# Editing a nanobody against a DUF2750 domain-containing protein

Target, a DUF2750 domain-containing protein from Gammaproteobacteria: MSKLTSDIQANLELFVAETQQSKLVWGMRNEEGWLSCDSTEFENSEVMPFWSSKEDAQTHNVEEWSDFEVLEIPLDIFVEDWLLTLAEDGVLVGTNWNSQLEGKELEPSDLAKMYLD

Starting nanobody, numbered sequentially along its chain: QVQLQESGGGLVQAGGSLRLSCAASGRIHFLDGMGWFRQAPGKEREFVAAINIFGGSTNYADSVKGRFTISRDNAKNTVYLQMNSLKPEDTAVYYCAAWRNYSGRPSSIYWGQGTQVTVSS

A model of the two together, with the target as the first chain:
Amino acid sequence: MSKLTSDIQANLELFVAETQQSKLVWGMRNEEGWLSCDSTEFENSEVMPFWSSKEDAQTHNVEEWSDFEVLEIPLDIFVEDWLLTLAEDGVLVGTNWNSQLEGKELEPSDLAKMYLD
Amino acid sequence: QVQLQESGGGLVQAGGSLRLSCAASGRIHFLDGMGWFRQAPGKEREFVAAINIFGGSTNYADSVKGRFTISRDNAKNTVYLQMNSLKPEDTAVYYCAAWRNYSGRPSSIYWGQGTQVTVSS
């Protein structure tokens, strides 16, 4: 059962809380690579979306994204490997985008800071 | 921040075999593919073989199909190139490569230092 809403800030806070409890982050990938798309907020930027629950990621496993697979990422690897790599590549992070693909796009360093407390 | 370490190069007679290894370390959980390129003296670097990390599909240059096999050990983050029926024209420095794919742009390619393969007649 999805907890995501139109309250984008609440969805971001849910992302951090749920991943801290489960120690898992969920992304989508196919054989060619992990899902990324153009930012709607920033010119010439890519965003890689992630979810704090498998079920919420799976709502997007349809239509043009139907060939992607939802995969778990250990939280420690997400913070220590993924966020640093995405920052170096200049790729933003999407957190808990709802069923209408609405959600925050963050600098990886800003998301990482939310785990330091 | 991906580091690639090749091994297994050397001198071999024509018709012989070698197995190259490439161990990946560092921030490797994000990689989408790994493979091998080679560069003979005075020539441009050319593609040899690639393997997708997710799904394991492989690709080969026409000049090596049927003679070379790429494989991967996920547990060791290592790719191998089994080179059979070697010919003098296979003589080159062989480079391990790794990459990430992004939908809207080419990703960065990480390169190893290279290992020399010399095939004598």

All structures and binding outcomes here were computed, and none was tested by experiment.

## Candidate 1

Editing the binder's Arg100 to Thr left predicted affinity about the same. In CDR3, arginine had rested against target Thr85 and formed a salt bridge with Asp89, whereas threonine only grazed Trp34. New backbone hydrogen bonds nearby may have offset the loss. The starting design remained the template, the best design so far.

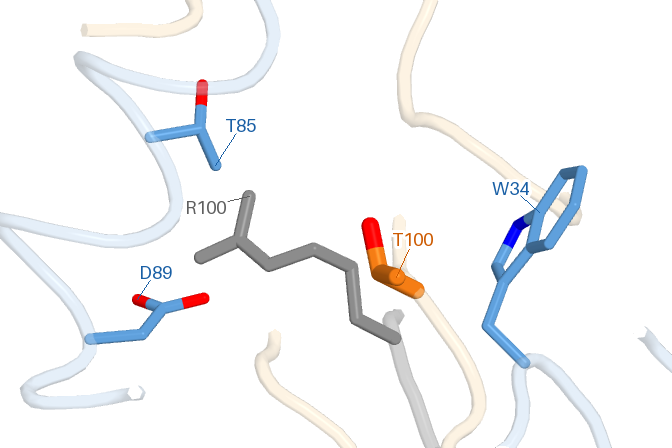
Arg100 to Thr near target Trp34, Thr85 and Asp89, with the old side chain gray, the new one orange and target residues blue. Only one of the repeated predictions is pictured each time, with dashes for its possible hydrogen bonds; the discussion ignores those that don't recur across predictions.

## Candidate 2

What Gly55 to Ser and Ser107 to Lys produced was tighter predicted binding. Neither position had made steady contact before. Now Ser55 in CDR2 hydrogen-bonded to target Glu31, and Lys107 in CDR3 formed a salt bridge with target Glu46. Both suited this acidic surface, although their contributions could not be separated. This candidate became the template.

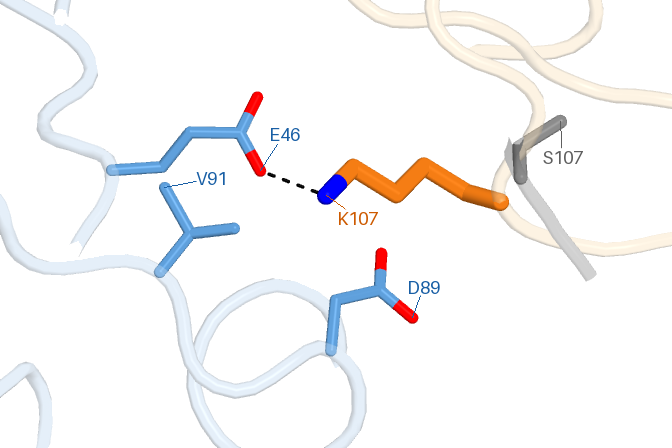
Ser107 to Lys, with target Glu46, Asp89 and Val91.

## Candidate 3

When Asp32 to Asn and Lys107 to Thr were introduced, the modelled complex was far weaker. In CDR1, Asn32 traded a salt bridge with target Arg29 for a hydrogen bond to the backbone of target Glu32. Thr107 lost the bridge to Glu46. Removing two complementary charges was the likely cause, and the template was kept.

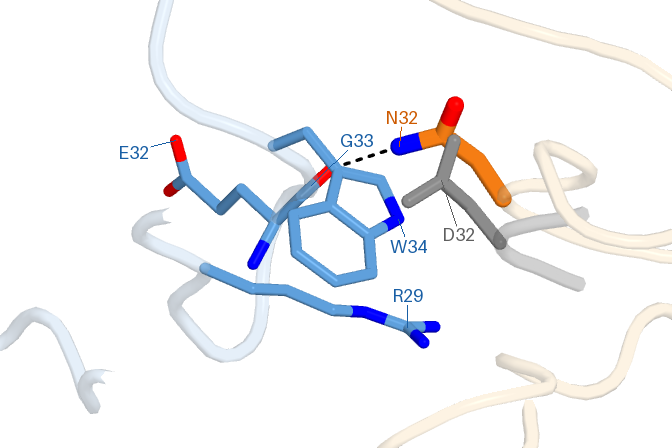
Asp32 to Asn, with target Arg29, Glu32, Gly33 and Trp34.

## Candidate 4

Tyr102 to Thr and Arg105 to Tyr, both in CDR3, left the binder with a much weaker predicted hold. Tyr102 had lain against target Met48, Leu86, Asp89 and Val91 and hydrogen-bonded to Asp89, while the short threonine merely brushed Ser36 and Glu46. Tyr105 replaced salt bridges to target Asp38 and Glu46 with no lasting contact. Either loss could have been responsible, and both edits were discarded.

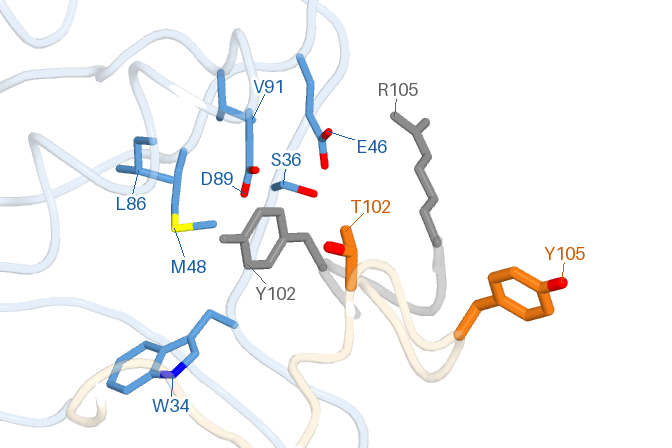
Tyr102 to Thr and Arg105 to Tyr, with target residues including Glu46, Met48, Leu86, Asp89 and Val91.

## Candidate 5

With Phe30 to Tyr, Asp32 to Tyr and Asn101 to Ser, the predicted grip on the target loosened sharply. Tyr30 added contacts with target Asp81 and Trp82, and Tyr32 and Ser101 engaged the target loop spanning Glu31 to Trp34. However, the salt bridge from binder Asp32 to target Arg29 disappeared, as in candidate 3. The shared loss suggested that this bridge mattered, without isolating it. The template stood.

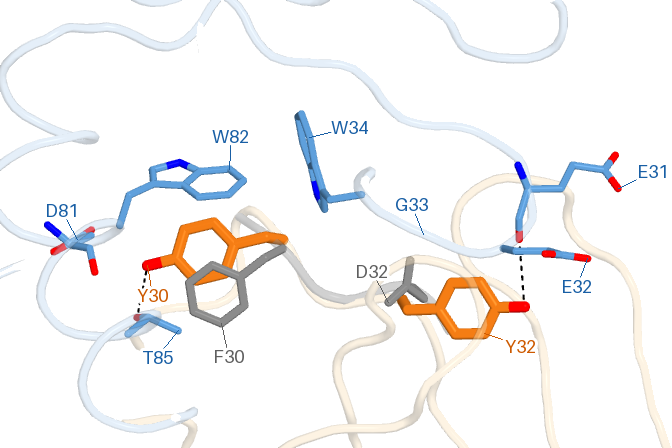
Phe30 to Tyr and Asp32 to Tyr, with target residues including Glu31, Glu32, Asp81, Trp82 and Thr85.

## Candidate 6

Ser103 to Lys had little effect on predicted affinity. Serine had hydrogen-bonded to the backbone of target Trp34 and Ser36. Lysine still bonded to Ser36, touched Glu46 and formed a salt bridge with Asp38, but binder Arg105 lost its own bridge to Asp38. One positive charge seemingly just displaced another, and the edit was not retained.

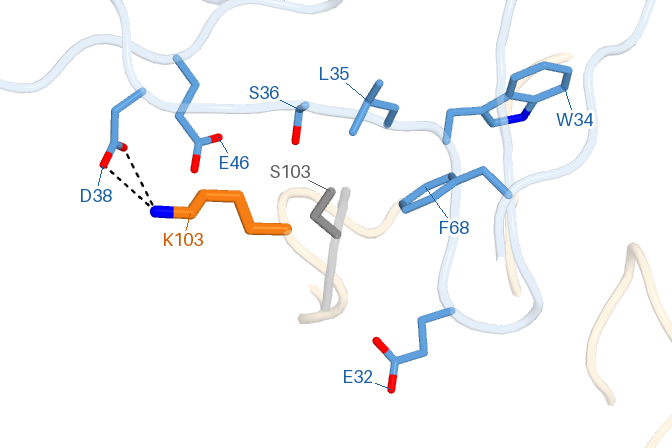
Ser103 to Lys, with target residues including Trp34, Ser36, Asp38 and Glu46.

## Candidate 7

Arg27 to Lys and Arg100 to Ile produced far weaker predicted binding, and no reliable bound arrangement emerged. Arg27 in CDR1 had contacted Asp81, Thr85 and Glu88 on the target's helical surface, and Arg100 had paired with Asp89. Disturbing both may have been too much, but the new contacts were too uncertain to explain the result. The template was unchanged.

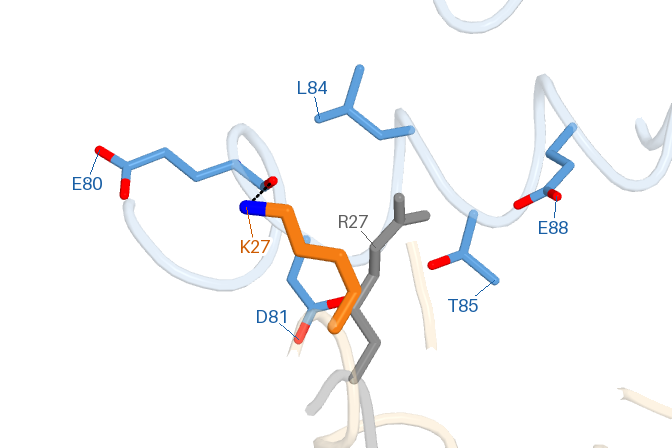
Arg27 to Lys, with target Glu80, Asp81, Leu84, Thr85 and Glu88.

## Candidate 8

When Phe30 to Met was introduced, the modelled complex was tighter. In the template, this CDR1 phenylalanine had packed only against target Thr85. Methionine also reached Trp34, Met48, Trp82 and Leu86. Its flexible, nonpolar chain probably fitted this hydrophobic patch better than a rigid ring. As the sole edit it earned the credit, and this candidate became the template.

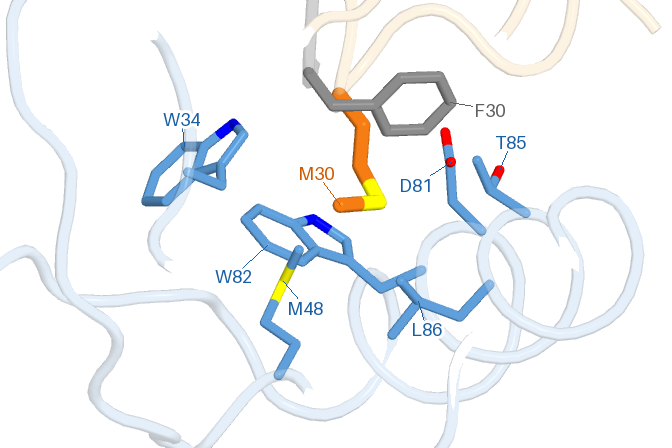
Phe30 to Met, with target Trp34, Met48, Asp81, Trp82, Thr85 and Leu86.

## Candidate 9

Tyr102 to Arg left the binder holding the target less tightly in the prediction. Arginine formed salt bridges with target Glu46 and Asp89 and still touched Met48 and Val91, but no longer reached Leu86. Charge pairing apparently could not replace an aromatic ring on this partly nonpolar surface. Tyrosine was kept.

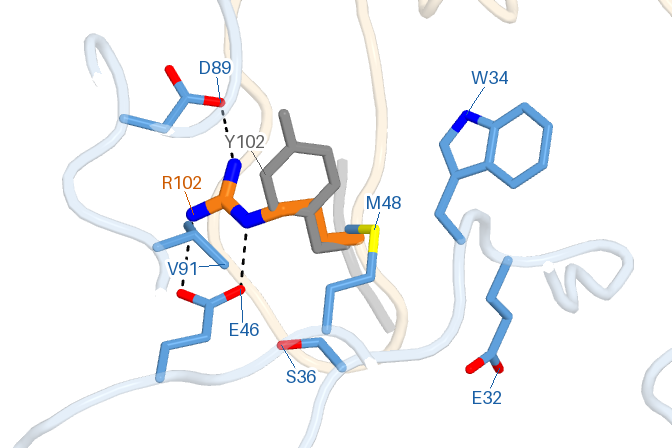
Tyr102 to Arg, with target residues including Glu46, Met48, Asp89 and Val91.

## Candidate 10

The predicted grip of the variant carrying Asn52 to His and Ser103 to Ile neither tightened nor loosened appreciably. In CDR2, His52 lost asparagine's hydrogen bonds to target Glu31. Ile103 gave up the bond to target Ser36, but kept its backbone bond to Trp34 and nestled against Glu32, Gly33, Trp34 and Phe68. Gains and losses may have cancelled, and neither edit was carried forward.

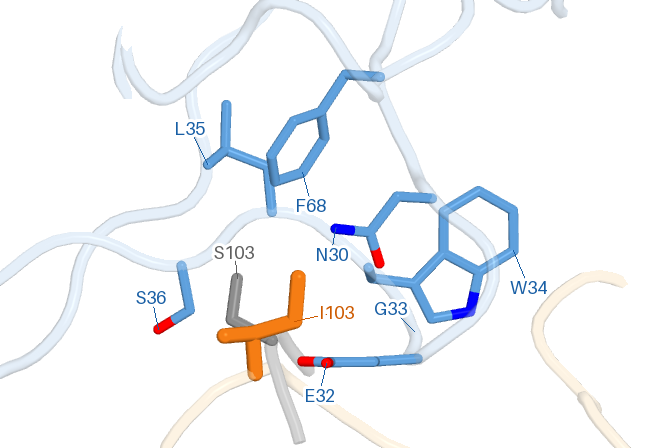
Ser103 to Ile, with target residues including Glu32, Gly33, Trp34, Ser36 and Phe68.

## Candidate 11

Arg105 to Ser kept predicted affinity essentially level. Serine made no steady contact, so this position's salt bridges to target Asp38 and Glu46 appeared dispensable, perhaps because water competes well for such charges. That pointed to the loss of Tyr102 as the likelier problem in candidate 4. The template retained Arg105.

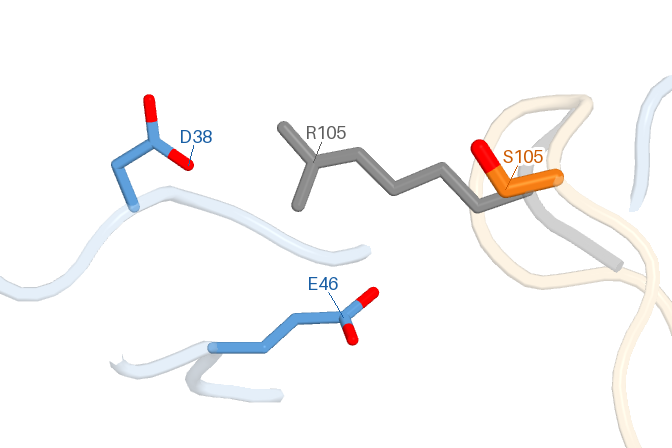
Arg105 to Ser, with target Asp38 and Glu46.

## Candidate 12

His29 to Ser, Ile53 to Leu and Asn101 to Val together produced tighter predicted binding. In CDR1, the smaller Ser29 gave up histidine's contact with target Ile77, kept a backbone bond to Asp81 and gained a hydrogen bond to Trp82. Val101 in CDR3 bonded backbone to backbone with target Trp34, which asparagine had only skimmed. Position 53 made no steady contact either way. No single edit could be credited, and all three entered the template.

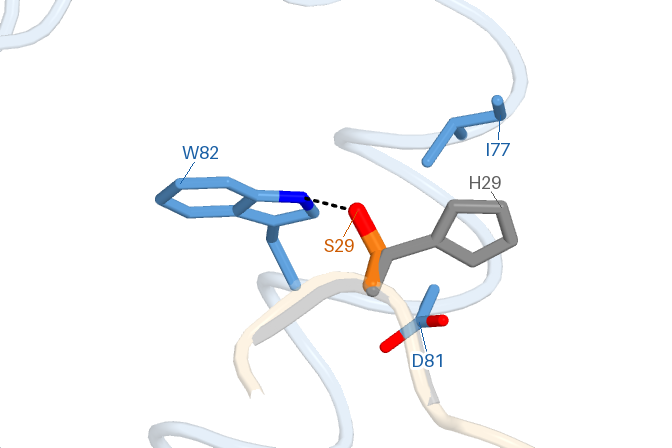
His29 to Ser, with target Ile77, Asp81 and Trp82.

## Candidate 13

When Arg27 to Leu was introduced, the modelled complex was about as tight as before. Leucine preserved the packing against target Asp81 and Leu84 but could not form the salt bridge with Glu88. The charge therefore seemed optional in this template, which was kept.

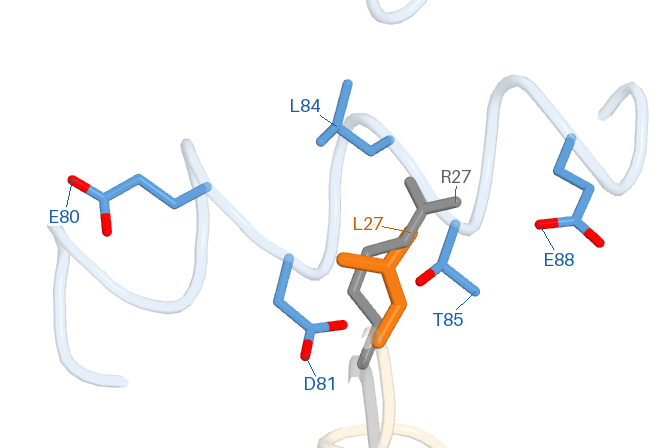
Arg27 to Leu, with target Glu80, Asp81, Leu84, Thr85 and Glu88.

## Candidate 14

Tyr102 to Arg, now made in the newer template, left predicted binding much weaker. Arginine again paired with target Glu46 and Asp89, but this time lost Met48 and Val91 as well as Leu86. Binder Ser103 and Gly104 also lost hydrogen bonds to the target backbone, suggesting that the ring helped to position CDR3. The edit was rejected.

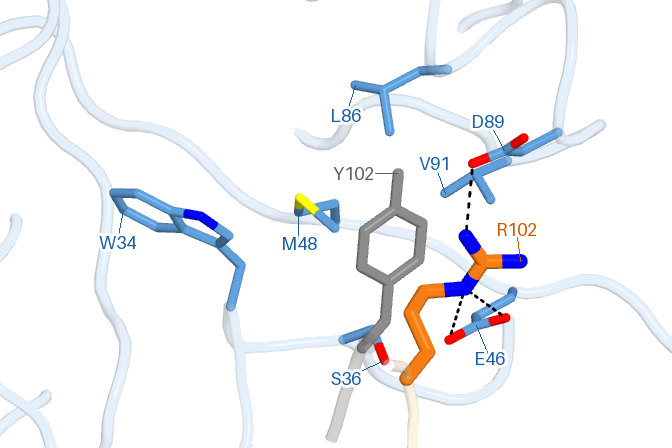
Tyr102 to Arg, with target residues including Glu46, Met48, Leu86, Asp89 and Val91.

## Candidate 15

With Asn52 to His, Phe54 to Leu and Ser55 to Arg, all in CDR2, the predicted grip loosened. His52 lost the hydrogen bonds to target Glu31, although Arg55 replaced serine's bond to that residue with a salt bridge. Phe54 had covered target Arg29, Asn30 and Glu69, whereas leucine reached only Arg29. The smaller footprint was one plausible cause, and the template stayed.

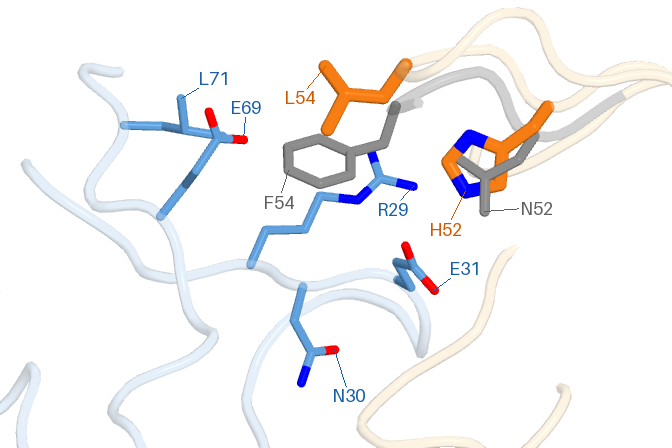
Phe54 to Leu and Asn52 to His, with target Arg29, Asn30, Glu31, Glu69 and Leu71.

## Candidate 16

Phe54 to Thr and Tyr102 to Gly lowered predicted affinity greatly, and the binder could not be placed with confidence. The edits removed the ring lying on target Arg29 and the ring covering Met48, Leu86 and Val91. Such small replacements presumably could not fill either site, and both were discarded.

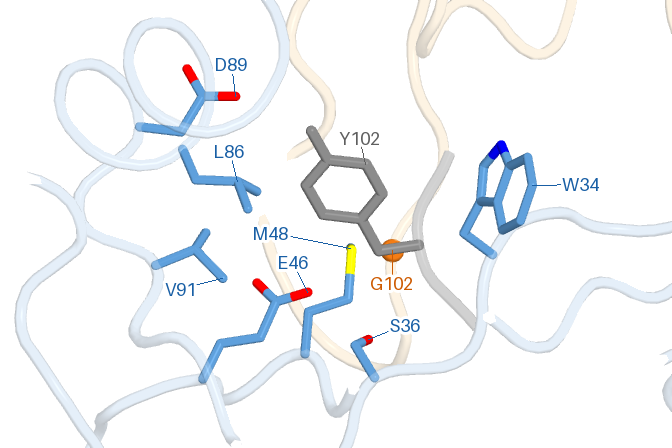
Tyr102 to Gly, with target residues including Met48, Leu86, Asp89 and Val91.

## What the target wants from a binder

Candidate 12 was the best design, with a confidently modelled interface and far tighter predicted binding than the start. It carried the new residues Ser29, Met30, Leu53, Ser55, Val101 and Lys107.

Final sequence: QVQLQESGGGLVQAGGSLRLSCAASGRISMLDGMGWFRQAPGKEREFVAAINLFSGSTNYADSVKGRFTISRDNAKNTVYLQMNSLKPEDTAVYYCAAWRVYSGRPKSIYWGQGTQVTVSS

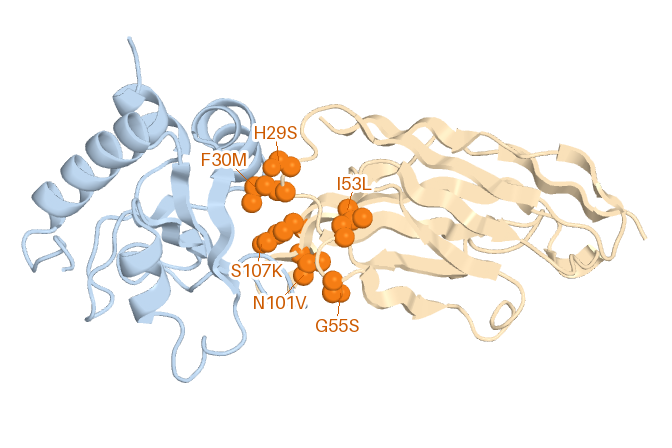
The final complex, with the target pale blue, the binder pale orange and side chains that differ from the start as orange spheres.

The predictions favored covering the nonpolar patch around target Met48 and Leu86 with a flexible methionine at binder position 30 and a tyrosine at 102, which also hydrogen-bonded to Asp89. With less certainty, because these edits came in groups, they favored an acid at 32 and an aromatic ring at 54 beside target Arg29, serines at 29 and 55 for target Trp82 and Glu31, and a lysine at 107 for Glu46.

Although the target was acidic, the binder's arginines at 27, 100 and 105 could each be replaced singly at little predicted cost, and adding a lysine at 103 brought no clear gain. The changes to avoid were trading Tyr102 for a charged or small residue and, more tentatively, neutralizing Asp32, shrinking Phe54 or altering Arg27 and Arg100 together.